The starting design was a 124-residue nanobody that sat against a largely helical face of an XRE-family transcriptional regulator from Erwinia, using all three CDRs and a little of its framework. All structures and changes in binding described here were predicted by computation, and none was measured.

Target sequence, possibly one domain of the protein: MKTLLQVYFGKRVALLRKDKHLTQEALAEACDLNRTYLSGLETGKRNPSLSTISKLAKALGIQMKEIFI

Starting nanobody, numbered sequentially rather than by an antibody scheme: EVQLVESGGGLVQPGGSLRLSCAASGRTSNVELMGWYRQAPGKGRELVAGILPDDGTTGYADSVKGRFTISRDNAKNTLYLQMNSLRPEDTAVYYCAFSIMLRRGGRIRDYRYWGQGTLVTVSS

Predicted structure:
């Protein structure tokens, strides 16, 4: 279940980032994240903290509830 | 729009097996997550098995891991749940759901479509 949810979340982050025409570097900088970490997150290889999820939601202009299944 | 119809529920003894089917019709090209959920009497609805259509990644709740298998047949547009080694605590209404992410009004929105459910009863 965790791997499924991480991959689903990562795909959602990538889609929302691209819809705003942001590079991974730009989004990572806005969230105080390493770009390599963000790349891994978007491919489902990272288990982000609630704090990291919250920063991503703010930067992407969505509510936290829009991220969860 | 997507319509989902579950089938295959019924009464089975502990240790038995059932195979649930979810026939999908309508627009299924934008589905990001397909899942089986269950709701026992007096409890909330929980995700028990999911699959990502893009890459085939699957996930299972700890309570069903090793006993349940989610699969799909793209040609028939059908999602399956093979349930083995059934226990009384698996008794629930089982729902399939498709989650779709679409751009509407300049923003990405989540839509989730549900079937009507199929009852599984595991009892002696």
């Amino acid at each position: 279940m965790k791997t499924l949810l991480q991959v689903y979340f990562g795909k959602r982050v990538a889609l929302l980032r691209k819809d705003k025409h942001l590079t991974q570097e730009a989004l990572a900088e806005a969230c105080d994240l390493n770009r390599t970490y963000l790349s891994g997150l978007e491919t489902g290889k990272r288990n982000p903290s609630l704090s990291t999820i919250s920063k991503l939601a703010k930067a992407l202009g969505i509510q936290m509830k829009e991220i969860f299944i | 729009e997507v319509q989902l119809v579950e089938s295959g529920g019924g009464l089975v003894q502990p240790g038995g097996s059932l195979r649930l089917s979810c026939a999908a019709s309508g627009r299924t090209s934008n589905v990001e997550l397909m899942g089986w959920y269950r709701q026992a009497p007096g409890k909330g609805r929980e995700l028990v098995a999911g699959i990502l259509p893009d890459d085939g990644t699957t996930g299972y709740a700890d309570s069903v891991k090793g006993r349940f298998t989610i699969s799909r047949d793209n040609a028939k547009n059908t999602l399956y749940l093979q349930m083995n080694s059934l226990r009384p605590e698996d008794t629930a209404v089982y729902y399939c759901a498709f989650s779709i992410m679409l751009r509407r009004g300049g923003r990405i929105r989540d839509y989730r479509y549900w079937g009507q459910g199929t009852l599984v009863t595991v009892s002696s």

In CDR1, E32 lay against target Y8, and L33 against target L4, Y8 and I69. In CDR2, L52 covered target L4, V7 and Y8, T57 leaned on target L4, and D54 formed a salt bridge with target K11. Framework L47 met target M1. In CDR3, M101 rested on target R12 and L15, I108 on target L15 and D19, and R112 on target I69, while R103 paired with the charge of target D19.

The first candidate, bearing G59→R, D110→L and R112→E, was predicted to underperform the starting design by a wide margin. No reliable pose emerged. G59 in CDR2 had grazed target M1 and L4, D110 had grazed target Y8, R12 and E66, and R112 had rested on target I69. Crowding by the new arginine and the charge reversal at 112 were both plausible causes, but could not be separated.

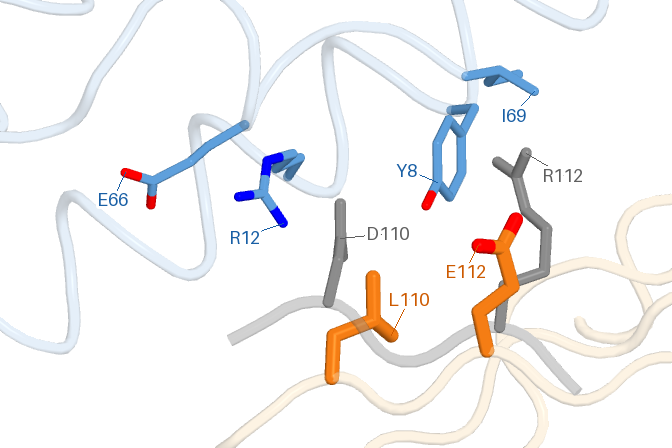
D110→L and R112→E laid onto the earlier pose near target Y8, R12, E66 and I69, with old side chains gray, new ones orange and target residues blue. Here and below, any dashes link polar atoms that lie close in one sampled model; the discussion ignores those that don't recur across predictions.

Given D54→S, G59→V and D110→G, the next candidate was expected to fall far short of the starting design, and it could not be placed with confidence. Serine lacked the charge that had paired D54 with target K11, valine added a branched side chain beside target M1 and L4, and glycine may have loosened CDR3. Any of these could have contributed.

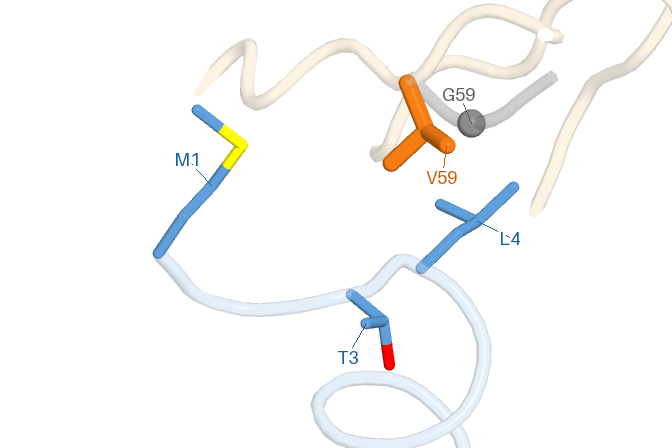
G59→V shown with target M1, T3 and L4.

As a result of L33→R alone, much predicted affinity was lost, along with any dependable pose. The leucine had sat among target L4, Y8 and I69. Burying a charge in such nonpolar surroundings is costly, which probably explained the loss.

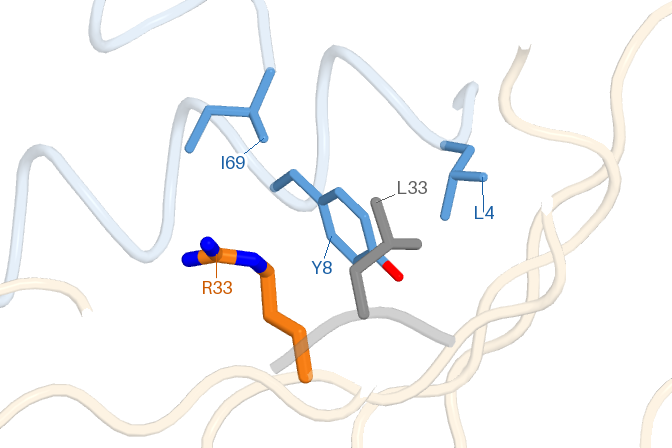
L33→R shown with target L4, Y8 and I69.

D110→Y with R112→Y probably made little difference to predicted binding. Y110 settled against target R12, and Y112 kept the contact with target I69 while hydrogen bonding to target R12 and the backbone of F68 and I69. Binder S99 also gained a hydrogen bond to target Y8. However, binder L33 left target L4 and binder M101 left target R12, so gains and losses may have cancelled. The starting design remained the best so far.

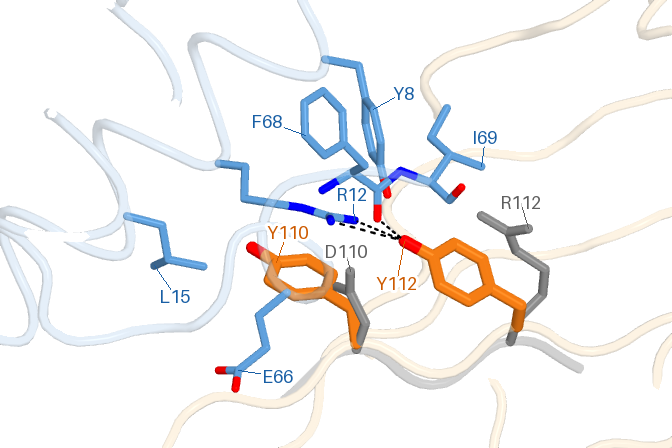
R112→Y and D110→Y shown with target Y8, R12, L15, E66, F68 and I69.

I51→P appeared highly detrimental to modelled binding, leaving no trustworthy pose. This CDR2 isoleucine had only brushed target L4, so its direct contact explained little. Proline removes a backbone hydrogen-bond donor and restricts the chain, and it may have distorted the strand that presented binder L52.

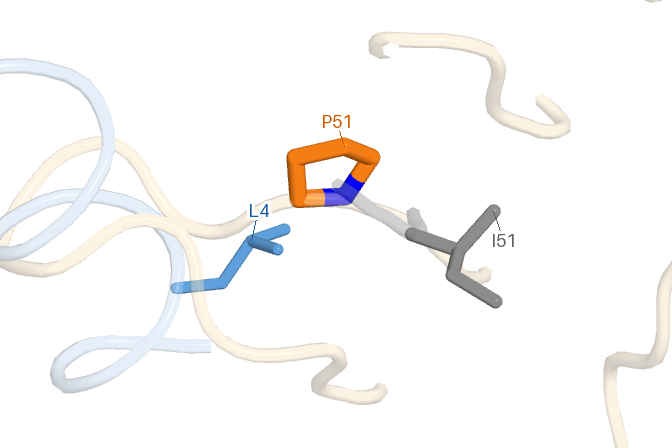
I51→P laid onto the earlier pose beside target L4.

The binder bearing S29→F outperformed the starting design in the prediction and became the best design so far. Neither side chain at this CDR1 position touched the target consistently. The gains came elsewhere in the binder: Y37 reached target I69, M101 reached target L16, and the backbone of framework Y60 hydrogen bonded to that of target M1. The phenylalanine may have altered how the loops settled, although the contacts did not show how.

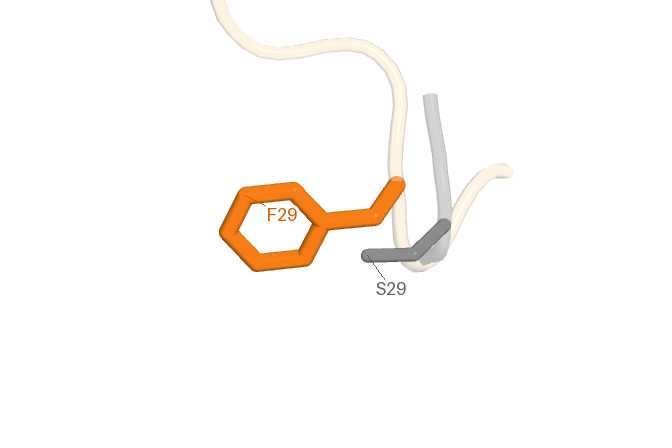
S29→F, with no target residue close enough to be drawn.

Given N30→S, S99→P and R103→Y, the next candidate was expected to bind less well than the S29→F design. Position 30 stayed clear of the target, and position 99 in CDR3 only skimmed target Y8 before and after. The neutral Y103 merely grazed target D19, where arginine had made a salt bridge. The links from binder Y60 to target M1 and from binder M101 to target L16 also disappeared.

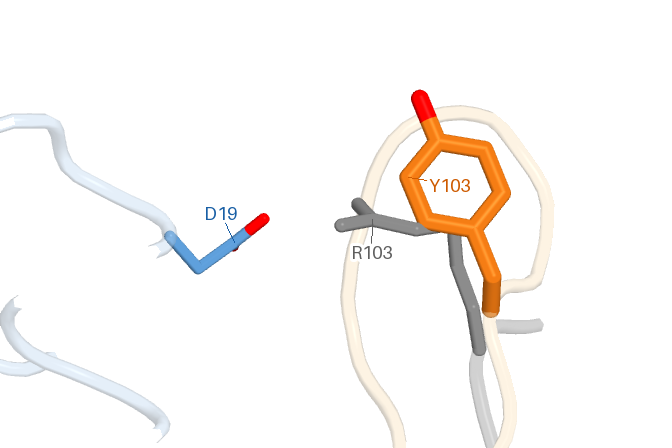
R103→Y shown with target D19.

As a result of S99→P on its own, predicted affinity dropped. The proline made only glancing contact with target Y8 and R12, and the backbone hydrogen bond between binder Y60 and target M1 was again lost. A constraint at the base of CDR3 may have shifted the binder's seating. This also meant that the preceding loss could not be assigned simply to R103→Y.

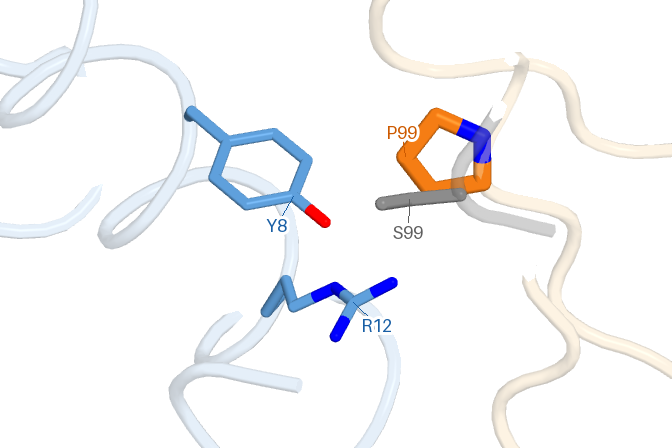
S99→P shown with target Y8 and R12.

G59→M probably impaired binding severely, according to the model. Where glycine had hardly met target M1 and L4, methionine pressed against target L4 and V7, but the binder adopted a different pose. The original arrangement seemed to leave no room for a side chain here, a reading consistent with the earlier candidates containing arginine or valine at 59.

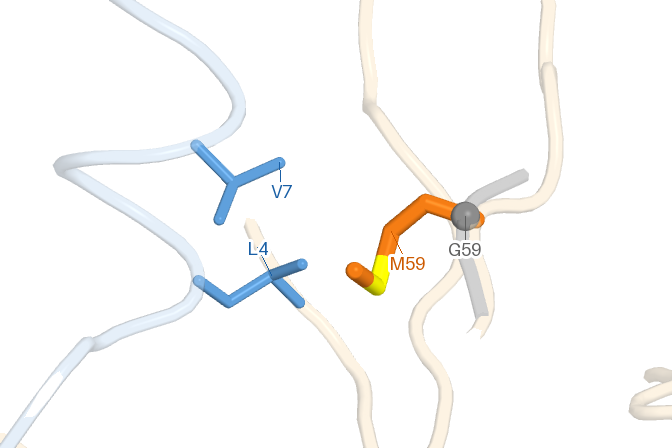
G59→M near target L4 and V7, with the old binder laid onto the new pose.

G50→L appeared strongly detrimental to predicted binding, and no convincing complex was found. This CDR2 glycine had also lain just within reach of target L4. Although leucine suited the nonpolar chemistry, the space left by glycine was probably what allowed the target to approach closely.

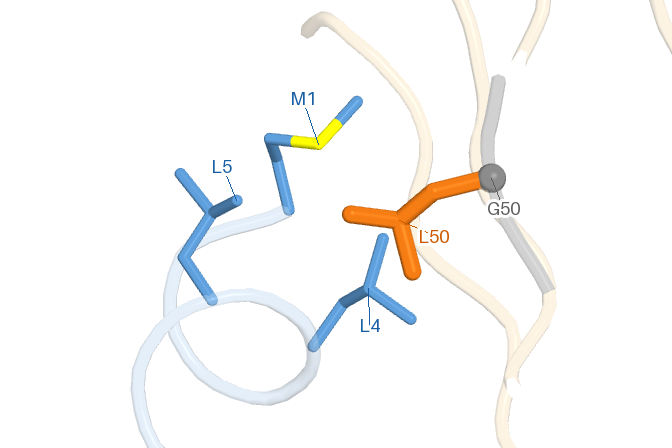
G50→L laid onto the earlier pose near target M1, L4 and L5.

The binder bearing L52→A, T57→I and I108→T was predicted to perform far below the best design so far, with no settled pose. L52 had covered target L4, V7 and Y8, T57 had leaned on target L4, and I108 now lay against target L16 and D19. The mutations trimmed nonpolar surface in both CDR2 and CDR3 while adding bulk at 57, and their shares of the loss were unresolved.

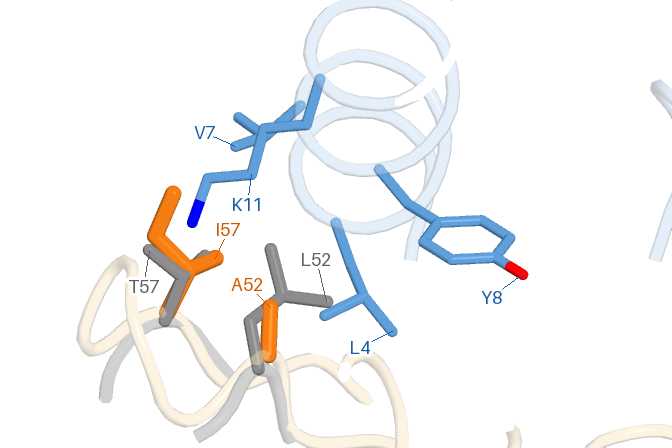
L52→A and T57→I laid onto the earlier pose near target L4, V7, Y8 and K11.

Given G50→L and R103→H, the candidate was expected to fall well short of the best design so far, and its placement was again uncertain. Histidine, shorter and mostly uncharged, was an unlikely substitute in the salt bridge to target D19. But filling the space beside target L4 with G50→L had already caused a large loss alone, so little was learned about position 103.

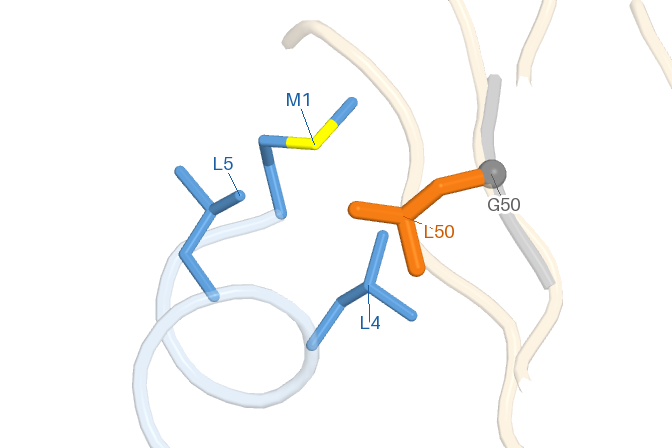
G50→L laid onto the earlier pose beside target M1, L4 and L5.

With R103→K and R112→F, affinity toward the target was computed to decline. Lysine kept the positive charge but only brushed target D19, perhaps because it lacked arginine's reach and paired hydrogen-bond donors. F112 still lay on target I69. Binder S99 gained a hydrogen bond to target Y8, while binder Y37 lost target I69 and binder M101 lost target L16. The missing salt bridge was a reasonable suspect, though it was not isolated.

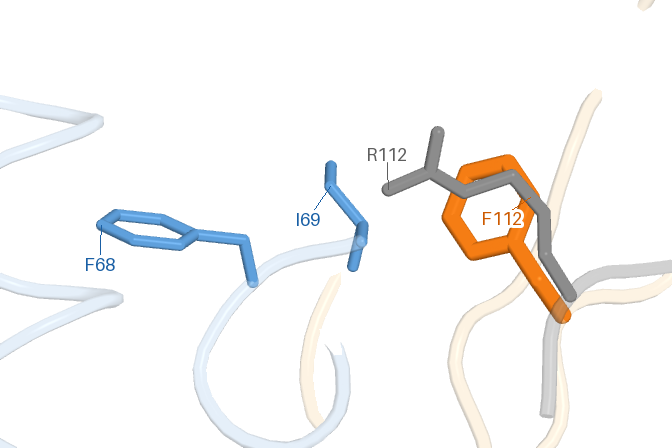
R112→F shown with target F68 and I69.

L52→A alone probably weakened predicted binding. Alanine lost target Y8 and scarcely reached target L4 and V7, presumably leaving that patch poorly covered. New contacts from binder E32 to target K11 and from binder T57 to target T3 and V7 did not compensate, and the bond from binder Y60 to target M1 was lost. The drop was smaller than when T57→I and I108→T accompanied it, suggesting that at least one of those had added harm.

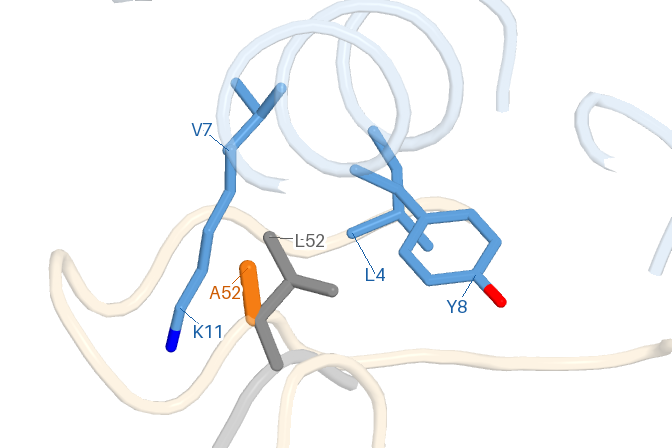
L52→A shown with target L4, V7, Y8 and K11.

N30→S, E32→D and D110→P together appeared beneficial to modelled binding, and this candidate became the best design so far. S30 remained away from the target. The shorter D32 kept its contact with target Y8 and added a salt bridge to target R12. D110, which by then hydrogen bonded to target Y8 and lay against R12, gave way to a proline nestled against target I62, E66 and I69.

Binder R112 also gained a hydrogen bond to the backbone of target F68, although binder L33 and Y37 both lost target I69. The new charge pair and the replacement of an acid near target E66 with a nonpolar ring both made chemical sense, but neither could be credited separately.

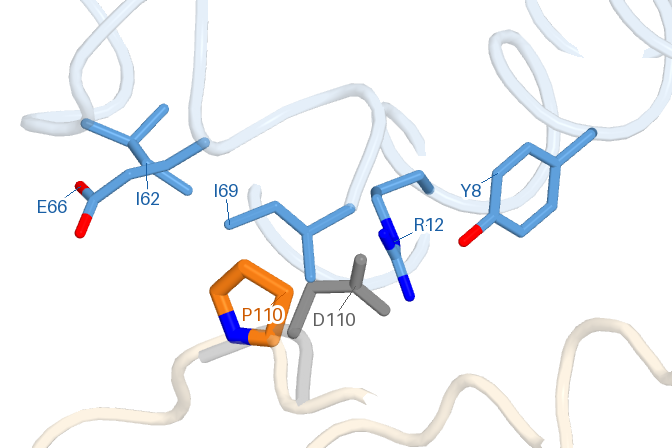
D110→P shown with target Y8, R12, I62, E66 and I69.

The binder bearing L33→F and T57→A was predicted to perform much like the best design so far and was not carried forward. F33 stayed on target Y8 but lost L4, and A57 only skimmed target L4. Binder D32 also lost target Y8, and binder P110 lost target I62. The thinner contacts did not explain the even result, but position 33 seemed to accept an aromatic ring far more readily than the earlier arginine.

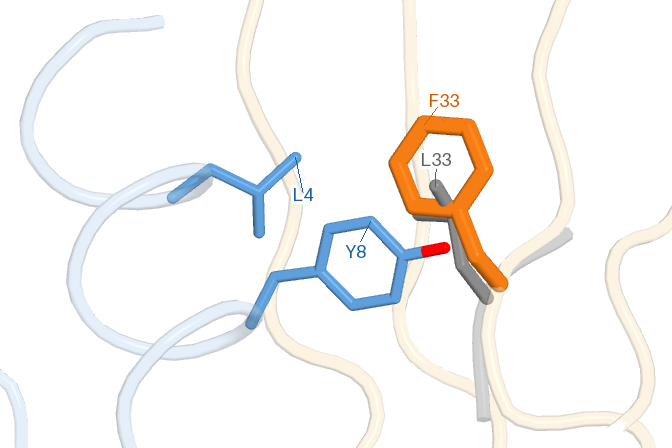
L33→F shown with target L4 and Y8.

Given I51→L and I100→L, the candidate was expected to surpass the best design so far, and it took its place. Before and after, position 51 only grazed target L4 and position 100 in CDR3 only grazed target R12. Binder L33 actually lost target L4, and binder I108 lost target L16. The contacts did not account for the gain; moving the side-chain branch away from the backbone may have eased the loops' conformations.

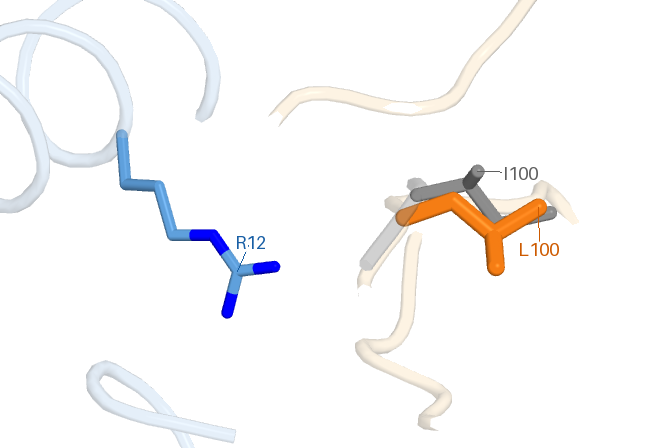
I100→L shown with target R12.

As a result of G50→D and P110→I, a great deal of predicted affinity was lost, and no credible pose remained. Aspartate put both bulk and charge next to target L4, where leucine had also fared badly. Isoleucine removed the ring that had fitted against target I62, E66 and I69, but its own effect could not be distinguished.

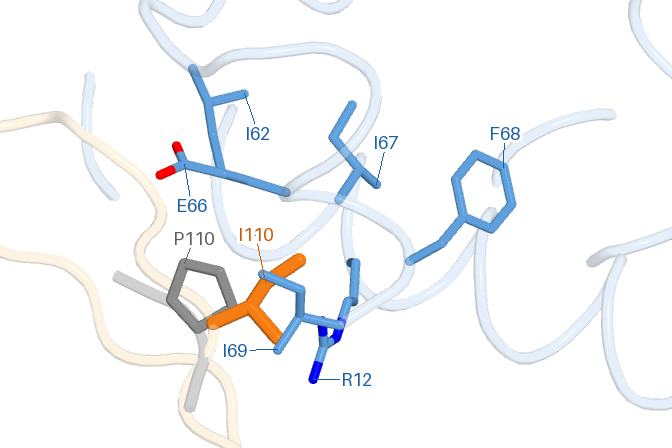
P110→I laid onto the earlier pose near target R12, I62, E66, I67, F68 and I69.

D32→L, S99→Y and R107→W probably impaired binding greatly, going by the prediction. L32 touched target Y8 and L15 but could not keep the salt bridge to R12. Y99 lay more fully against target Y8 and I69 than serine had, and position 107 in CDR3 swapped a glancing contact with target G61 for one with K20. Binder L33 regained target L4 and binder P110 reached target R12, but binder M101 lost target R12 and L15, and binder R112 lost its bond to target F68. The added nonpolar contacts seemed a poor trade for the interactions displaced.

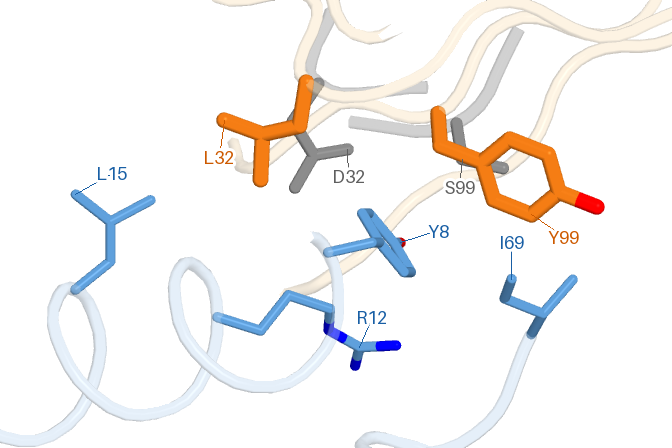
D32→L and S99→Y shown with target Y8, R12, L15 and I69.

The best design overall carried S29→F, N30→S, E32→D, I51→L, I100→L and D110→P. It was predicted to bind far better than the start, with a confidently modelled interface that also included salt bridges from binder D55 to target K11 and from binder R109 to target E66.

Final sequence: EVQLVESGGGLVQPGGSLRLSCAASGRTFSVDLMGWYRQAPGKGRELVAGLLPDDGTTGYADSVKGRFTISRDNAKNTLYLQMNSLRPEDTAVYYCAFSLMLRRGGRIRPYRYWGQGTLVTVSS

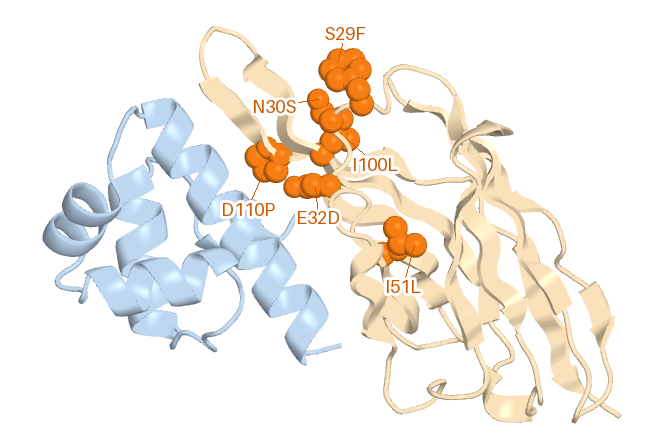
The whole final complex, with the target pale blue, the binder pale orange and side chains that differ from the start as orange spheres.

For this target, the predictions favored nonpolar cover over L4, V7 and Y8, supplied by a full-sized leucine at binder 52 and leucine or perhaps phenylalanine at 33, with binder L47 and the Y60 backbone meeting target M1. Binder M101 and I108 covered the area around target L15, and the compact P110 fitted against target I62, E66 and I69. Around these patches, the favored design matched charges: aspartates at binder 32, 54 and 55 faced target R12 and K11, and arginines at 103 and 109 faced target D19 and E66. Binder 112 lay on target I69 and bonded to the nearby backbone, as tyrosine could also do.

The predictions also favored keeping glycine at binder 50 and 59, and avoiding arginine at 33, alanine at 52 and proline at 51 or 99. Replacing R103 was never favored, though it was never tried alone. Phenylalanine at 29 and the pair of leucines at 51 and 100 improved predicted binding with little or no direct contact, whereas extra contacts at the interface did not by themselves make a better design.